# Side-chain preferences of an antibody Fv against a trypanosomatid COX assembly protein

A phenylalanine on a short loop between helices is the landmark of this site on the COX assembly mitochondrial protein of Trypanosomatidae. An isoleucine and a valine share the loop, and the helices that complete the site mix hydrophobic and charged side chains. The binder is an antibody Fv.

Target sequence: MSRNTREFNKQADRFAEEYKEQRIALEQCLESRINDDINFVCQRQKSAYLEGIAKLFCKKEYDAGVICQKKAGDKWASDCFKENVAFGQCTDRVLKQLYVYNLEHHKKNPSSN

Starting Fv: VH: EVQLVQSGAEVKKPGASVKVSCKASGYTFTKYAIHWVRQAPGQGLEWIGGINPKKGKTFYRRKFQGRVTMTADTSTSTVYMELSSLRSEDTAVYYCARRLSKRYTGFAYWGQGTLVTVSS VL: DVQVTQSPSSLSASVGDRVTITCRSSQSFLDLSYPFDISWYLHKPGKAPQLLIYENWFLASGVPDRFSGSGSGTDFTLTISSLQPEDFATYYCQQPSDDTITFGQGTKVEIK

In silico complex, binder last:
């Protein structure tokens, strides 16, 4: 196991613990669709879970985006293009890495750590 | 194997109603919503709404509220979409669709489509 | 309401070309409530739409690996690494929400 993989796995363990309740809430929302509602995406639960990815893995990119959008106001789409790309590249990379992490640590409960 | 099979083409006059059926097989019918998507000639895909067949709960795009009614018959594993007060711009191919899984929102399973022609 | 806008609306390309189609969401990239589950579809006349990509980058079953998806904030891309004759079609992105589903207006890919 490489040093980069070990460091990522430590961060993923921290994320799994700190956002455990948000993960459980998301899974419960996804399961409840079967019985009660057309709840297409569980947006509130997904947002609360993905906040952890932004703040724990992509904090630099997220903070830079917040600063830029606050300065740009209505012009955020054009003025903050670099920040948008940097944040998206970070979250995309992290989501792919978490997918691999979850497969490796996932045998008994994909949602646990 | 998941399959969605739709009723045949319809020709209607303006002001009439049309009812299109979508029979599902290969999965537990009450476990997934069925969605309806249409494509008018020269236009893109347009979501109309969906129905959860277990309780009959429906969600309609605001544009269609008041003109569309979706129902489900669990005994035949069939959903129906009825569109009333038809206009020429309702001419389209109508598809029923189901999500890939409970977790992912992409529509992996589609009916073959039903052409509805509204002509004066 | 969340809107998605595709670009280009049409393109012509040769077999073997790399093709990129962009879908842009109207939501701010800081609004983490918008879903990271953009889907991409291929649609040919007379056939039902075919799911290509779900959750931004997962390849649907049976879809060749020349197709890939990526996203960065409000911008999502579909890439065909080496265009094939069977890839002549209209491509749609889709962004869902809890109360609606929005398709892009489509991108028609014509093969020269």
């Amino acid at each position: 196991m490489s040093r980069n993989t070990r460091e990522f796995n430590k961060q993923a363990d921290r994320f799994a613990e700190e956002y455990k309740e948000q993960r459980i809430a998301l899974e419960q929302c996804l399961e409840s669709r079967i019985n009660d509602d057309i709840n297409f995406v569980c947006q509130r639960q997904k947002s609360a879970y993905l906040e952890g990815i932004a703040k724990l893995f992509c904090k630099k990119e997220y903070d830079a985006g917040v600063i830029c959008q606050k300065k740009a106001g209505d012009k955020w789409a054009s003025d903050c293009f670099k920040e948008n790309v940097a944040f998206g590249q970070c979250t995309d990379r992290v989501l792919k890495q978490l997918y691999v992490y979850n497969l490796e640590h996932h045998k008994k409960n994909p949602s646990s750590n | 194997e998941v399959q969605l099979v739709q009723s045949g083409a319809e020709v209607k006059k303006p002001g009439a109603s049309v009812k299109v059926s979508c029979k599902a097989s290969g999965y537990t019918f009450t476990k997934y919503a069925i969605h309806w998507v249409r494509q008018a000639p020269g236009q893109g895909l347009e979501w109309i709404g969906g129905i959860n067949p277990k309780k009959g709960k429906t969600f309609y795009r605001r544009k269609f509220q008041g003109r569309v009614t979706m129902t489900a018959d669990t005994s035949t594993s069939t959903v129906y979409m009825e569109l009333s007060s038809l206009r020429s711009e309702d001419t389209a191919v109508y598809y029923c669709a189901r999500r890939l899984s409970k977790r992912y929102t992409g529509f992996a399973y589609w009916g073959q489509g039903t052409l509805v022609t509204v002509s004066s | 309401d969340v809107q998605v806008t595709q670009s280009p609306s049409s393109l012509s390309a040769s077999v073997g070309d790399r093709v990129t189609i962009t879908c842009r969401s109207s939501q701010s990239f800081l609004d983490l409530s918008y879903p990271f589950d953009i889907s991409w579809y291929l649609h040919k006349p007379g056939k039902a739409p075919q799911l290509l990509i779900y959750e931004n980058w997962f390849l649907a079953s049976g879809v060749p690996d020349r197709f890939s998806g990526s996203g960065s904030g409000t911008d999502f891309t579909l890439t065909i690494s080496s265009l094939q004759p069977e890839d002549f079609a209209t491509y749609y992105c889709q962004q869902p929400s809890d109360d609606t589903i929005t398709f892009g207006q489509g991108t028609k890919v014509e093969i020269k």

All structures and effects on binding described here are computed predictions, and none has been measured. Heavy- and light-chain residues carry the prefixes H: and L:, target residues have no prefix, and numbering is sequential along each chain.

In the starting model, the heavy chain gathers around I38 and F40, while CDR-L3 meets V41 and Q43. CDR-L1 lies across the helical surface that includes L50, W76 and F87, and CDR-L2 reaches K96 and Y99. Each design is compared with the parent sequence, the best found up to that point.

## 1. L:W57F

With L:W57F, predicted binding to the target drops. In the parent sequence, this CDR-L2 tryptophan rests against K96 and Y99. Phenylalanine remains aromatic but has less surface and no ring NH, either of which may matter. The mutant cannot be placed reliably on the target, so its contacts are unknown, and tryptophan stays.

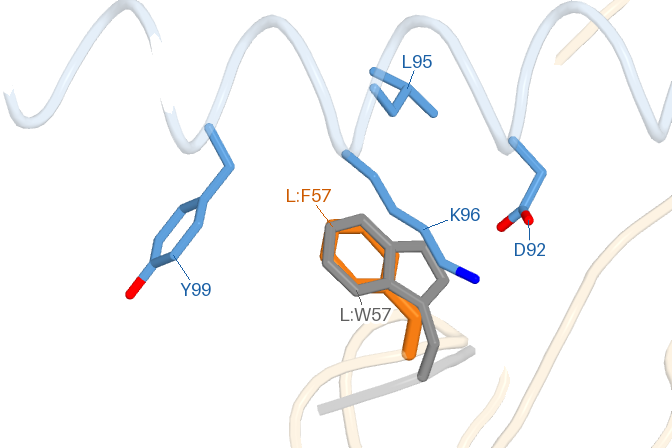
L:W57F is shown with the old side chain in gray, the new one in orange, and target residues D92, L95, K96 and Y99 in blue. Dashes in these pictures mark polar contacts in a single prediction; some don't hold up in repeat predictions, and the text doesn't count them.

## 2. L:L32V

L:L32V is computed to be unfavorable for binding. The original leucine, in CDR-L1, lies against E51 and F87. Valine is shorter and branches closer to the backbone, so it plausibly falls short of that surface, although no dependable structure confirms this. The parent sequence is unchanged.

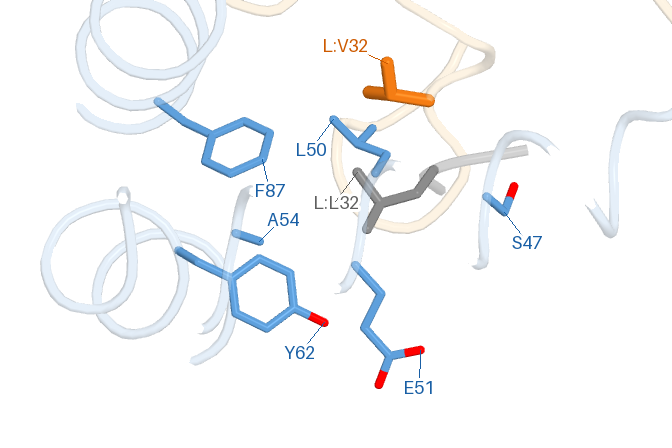
L:L32V is shown among target residues L50, E51, A54, Y62 and F87.

## 3. L:W57F and L:D98S

The predicted outcome of L:W57F with L:D98S is a large loss of binding. In the parent sequence, L:W57 contacts K96 and Y99, and L:D98 in CDR-L3 hydrogen-bonds to the backbone of V41 and Q43. How the double mutant sits is uncertain. Its loss exceeds that of L:W57F alone, suggesting that removing the aspartate adds a cost, and neither mutation is kept.

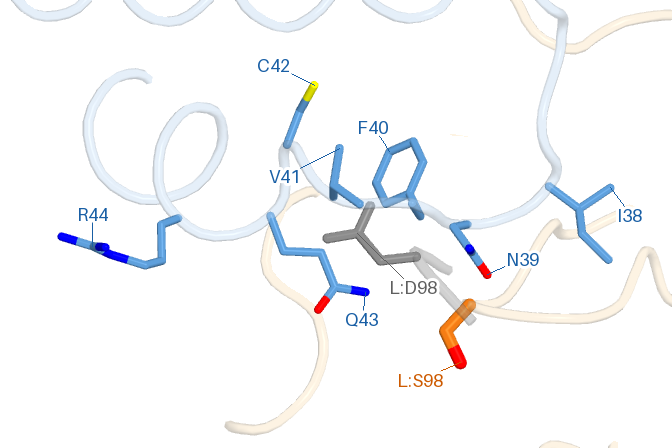
L:D98S is shown beside the target stretch from I38 to R44.

## 4. L:F58R

The L:F58R variant is predicted to bind worse and is dropped. L:F58, in CDR-L2, leans on Y99. A flexible, charged arginine may be a poor substitute for a nonpolar group against that ring, but the modelled complex is too uncertain to show where it goes.

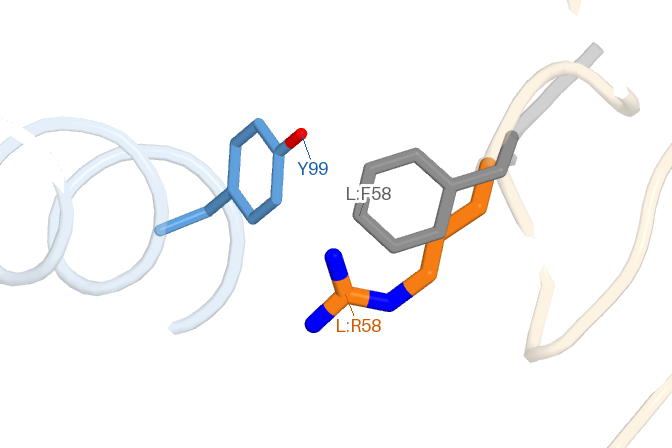
L:F58R is shown with target residue Y99.

## 5. H:R99M and L:S97L

The mutant carrying H:R99M and L:S97L has diminished predicted binding. H:R99 in CDR-H3 sits near the like-charged R33, but it also lies against F40 and hydrogen-bonds to its backbone. L:S97 in CDR-L3 only grazes F40, V41 and Q43.

Methionine would remove the repulsion at the price of the hydrogen bond, and leucine might crowd the target loop. With no trustworthy structure and no single mutants, the cause stays open. Both mutations are discarded.

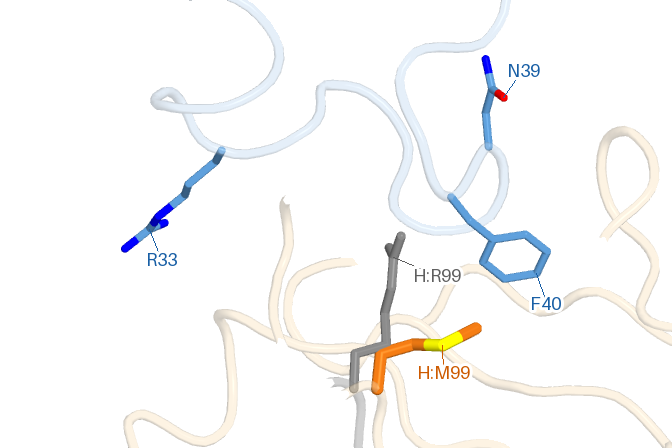
H:R99M is shown with target residues R33, N39 and F40.

## 6. L:S33T and L:P96L

When L:S33T and L:P96L are tried together, modelled binding falls. L:S33 in CDR-L1 uses its backbone to hydrogen-bond with Q43, and L:P96 in CDR-L3 touches V41. Both replacements add bulk and could reshape their loops, but the new contacts are unresolved and neither can be singled out. The parent sequence stands.

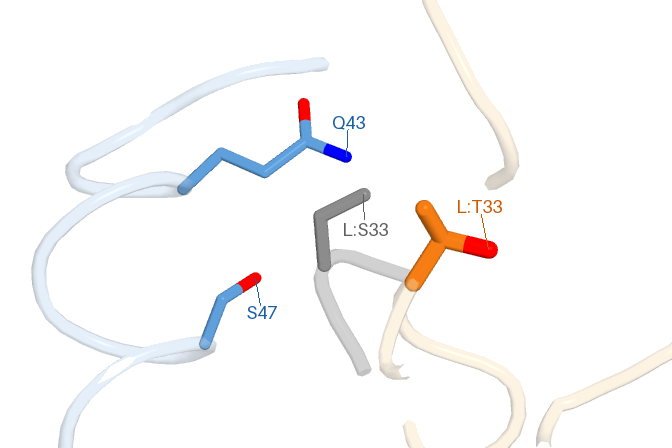
L:S33T, one mutation of the pair, is shown with target residues Q43 and S47.

## 7. L:S33T

On its own, L:S33T is probably unfavorable for predicted binding. Because the original bond to Q43 comes from the backbone, threonine could in principle retain it, though its extra methyl group may disturb the local fit. No reliable placement is available to test this idea, and serine is retained.

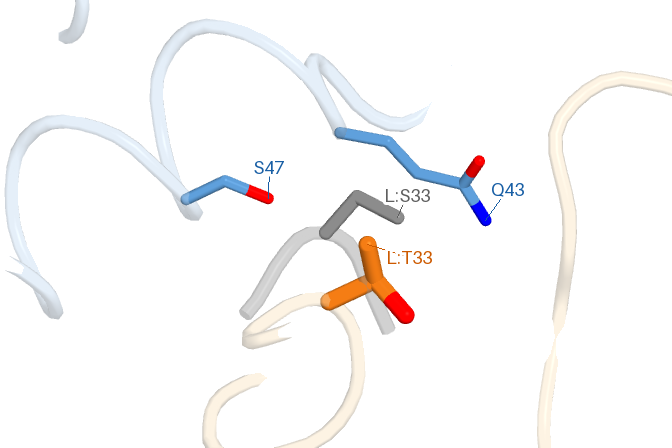
The single mutation L:S33T is shown near target residues Q43 and S47.

## 8. H:K102R and L:P35L

The outcome of H:K102R with L:P35L is a large gain in predicted binding. In CDR-H3, H:K102 contacts I34 and makes a backbone hydrogen bond to R33, whereas the arginine only brushes L30 and N35. In CDR-L1, a proline that scarcely reaches K46 becomes a leucine that settles against L50.

Elsewhere, L:Y34 gains a hydrogen bond to Q43, H:R99 is no longer close to the positive charge of R33, and H:R103 loses contact with L30. The new hydrophobic contact and a backbone freed from proline offer a plausible explanation, but neither mutation is tested alone. Both enter the new parent sequence.

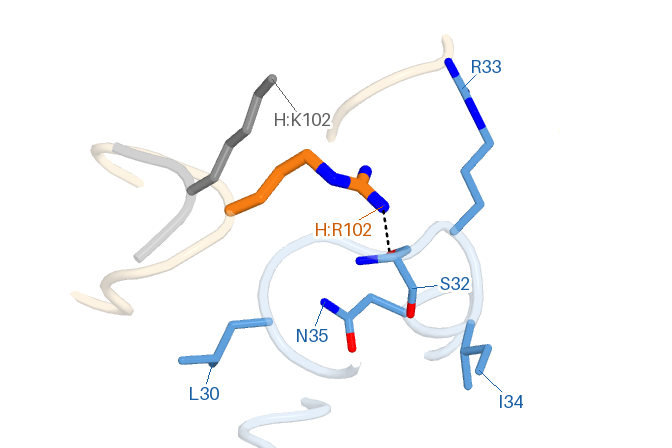
H:K102R is shown with target residues L30, S32, R33, I34 and N35.

## 9. L:W57N

The L:W57N variant is expected to bind far worse and is set aside. In the current parent sequence, the tryptophan hydrogen-bonds to D92 and lies against L95 and K96. Asparagine makes only glancing contact with D92 and K96.

L:I101 gains a contact with F40, but L:F29 leaves F87, and the hydrogen bonds from L:Y34 to Q43 and from L:D98 to V41 disappear. A small polar group apparently cannot replace the broad indole ring.

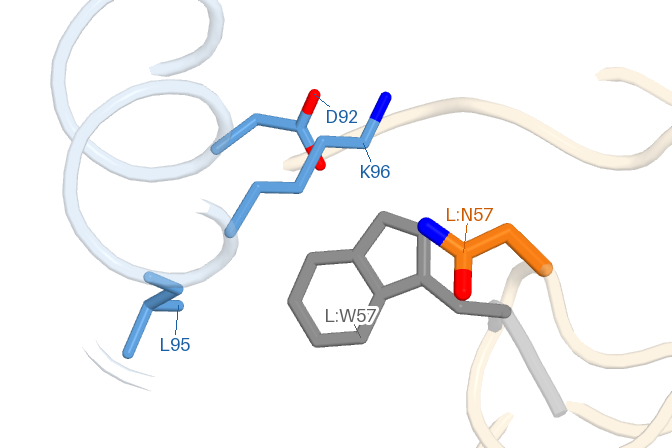
L:W57N is shown with target residues D92, L95 and K96.

## 10. L:D98S

Mutant L:D98S shows diminished binding in the model. The aspartate contacts F40 and Q43 and hydrogen-bonds to the backbone of V41 and C42, while serine merely skims N39 and F40. L:D75 gains a hydrogen bond to N84, but L:F29 loses E83 and F87, and L:L35 loses L50.

A carboxylate can accept hydrogen bonds from consecutive backbone NH groups, a job for which serine is probably too short. Aspartate stays.

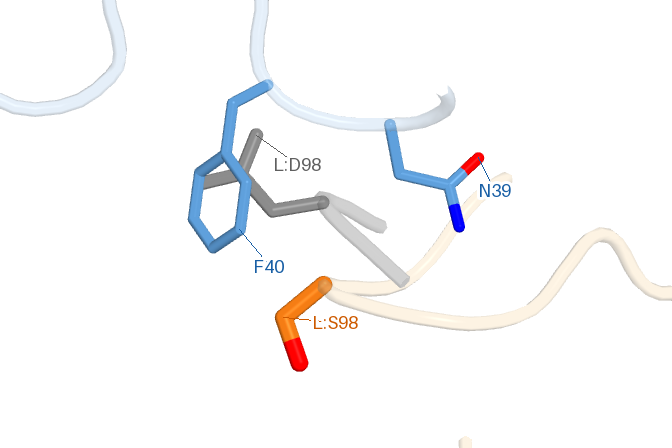
L:D98S is shown near target residues N39 and F40, with the old binder superimposed on the new pose.

## 11. L:F58L

With L:F58L, predicted binding to the target rises. Leucine rests on Y99 just as phenylalanine does. H:R103 regains L30 and the backbone of L:L35 forms a hydrogen bond to K46, while L:W57 loses contact with L95.

The local contact does not itself explain the gain. Taken with L:F58R, the result suggests that this position favors a nonpolar side chain but needs no aromatic ring. L:F58L joins the parent sequence.

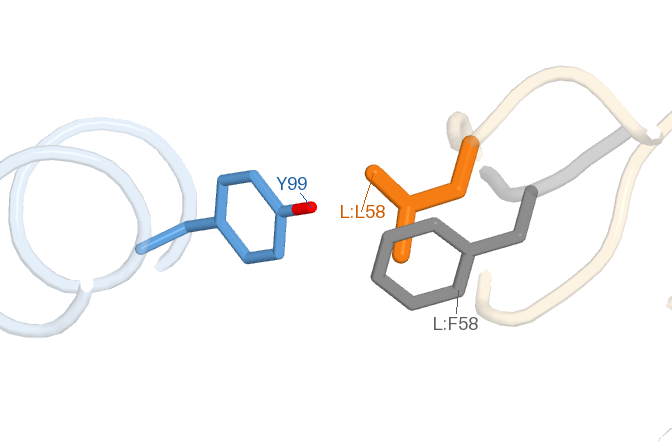
L:F58L is shown with target residue Y99.

## 12. L:D98S

In the updated parent sequence, L:D98S is again computed to be unfavorable. Hydrogen bonds to the V41 and C42 backbone give way to marginal contacts with N39, F40 and Q43. H:R99 also loses its bond to F40, and L:L35 loses both its bond to K46 and its contact with L50. The repeated loss suggests that the aspartate helps hold neighboring loops against the target, and it is kept.

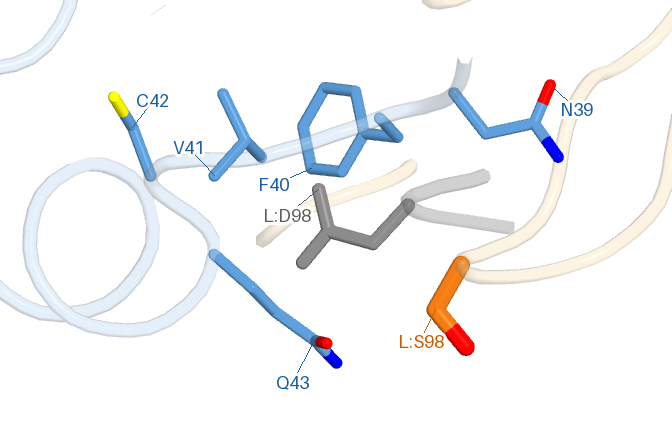
L:D98S is shown with target residues N39, F40, V41, C42 and Q43.

## 13. L:S33K and L:L35I

The modelled outcome of L:S33K with L:L35I is a large loss of binding. Lysine still touches Q43 but lacks the serine's hydrogen bond to it, and its backbone bonds to S47 instead of K46. Isoleucine keeps the L50 contact but loses the backbone bond to K46.

The hydrogen bonds from L:Y34 to Q43 and from H:R99 to F40 also go, as does the contact of L:F36 with D92. The pair seems to disrupt the polar network around CDR-L1, though each mutation's share is unknown. Neither is carried forward.

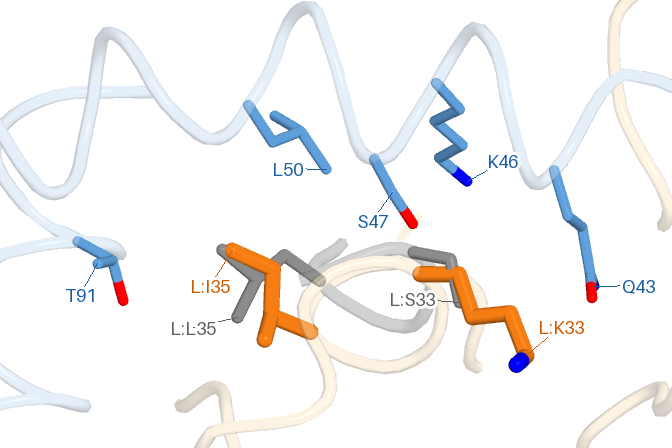
L:S33K and L:L35I are shown with target residues Q43, K46, S47, L50 and T91.

## 14. L:W57D

The L:W57D variant binds far worse by prediction and is rejected. The tryptophan here contacts K96 and Y99, and the mutant has no well-defined placement. Aspartate could in principle pair with K96, but it gives up the ring surface and may be repelled by D92. Lost surface is the explanation that also fits phenylalanine and asparagine.

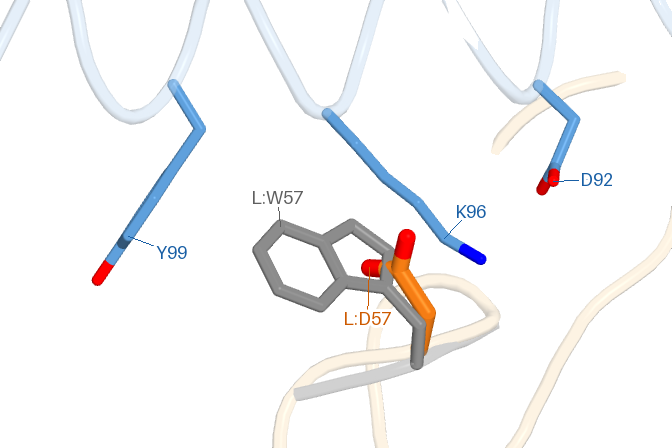
L:W57D is shown near target residues D92, K96 and Y99, with the variant superimposed on the earlier design's pose.

## 15. L:P96A

Mutant L:P96A has diminished predicted binding. Proline sits against V41, which alanine hardly reaches. CDR-L1 also rearranges: L:L35 gains contact with L95 and L:F36 with K46 and L50, but L:S33 and L:L35 lose their backbone bonds to K46, and L:Y34 loses its bond to Q43. The proline ring probably supplies both fit and rigidity, and it is retained.

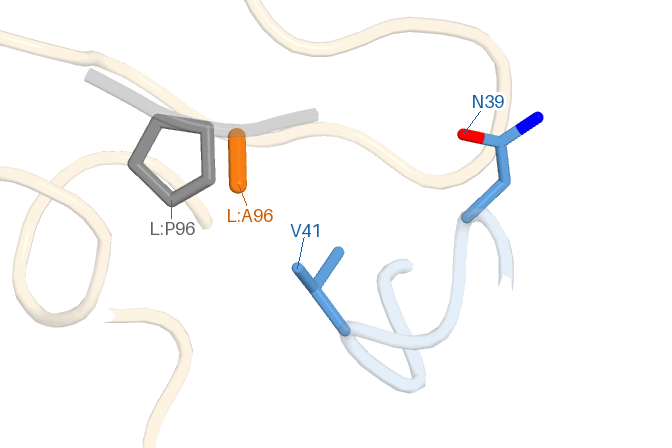
L:P96A is shown with target residues N39 and V41.

## Final design

The best sequence is that of design 11, which carries H:K102R, L:P35L and L:F58L.

Final Fv: VH: EVQLVQSGAEVKKPGASVKVSCKASGYTFTKYAIHWVRQAPGQGLEWIGGINPKKGKTFYRRKFQGRVTMTADTSTSTVYMELSSLRSEDTAVYYCARRLSRRYTGFAYWGQGTLVTVSS VL: DVQVTQSPSSLSASVGDRVTITCRSSQSFLDLSYLFDISWYLHKPGKAPQLLIYENWLLASGVPDRFSGSGSGTDFTLTISSLQPEDFATYYCQQPSDDTITFGQGTKVEIK

It is predicted to bind far better than the starting Fv, and its interface is modelled with moderate confidence. In this model, H:R102 and H:R103 form salt bridges with E31 and E27, respectively.

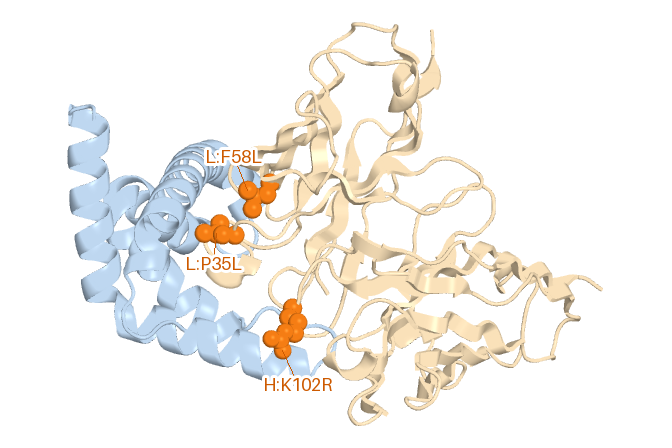
The whole final complex is shown with the target in pale blue, the binder in pale orange, and the side chains that differ from the start as orange spheres.

## What this target wants from a binder

Along the helices, the predictions favor a hydrophobic CDR-L1, with L:F29 against W76 and F87, leucine at L:32 reaching F87, and leucine at L:35 on L50. The last is supported only together with arginine at H:102. In CDR-L2, they favor tryptophan at L:57 beside K96 and Y99, and a nonpolar residue at L:58, where leucine does best of those tried.

Around the F40 loop, they favor aspartate at L:98 to bond with the target backbone and proline at L:96 against V41. H:R99 and L:S33 add hydrogen bonds to F40 and Q43, though the evidence for each is less direct.

The changes to avoid, by prediction, are shrinking L:W57, L:L32, L:P96 or L:D98, placing arginine at L:58, and probably enlarging L:S33.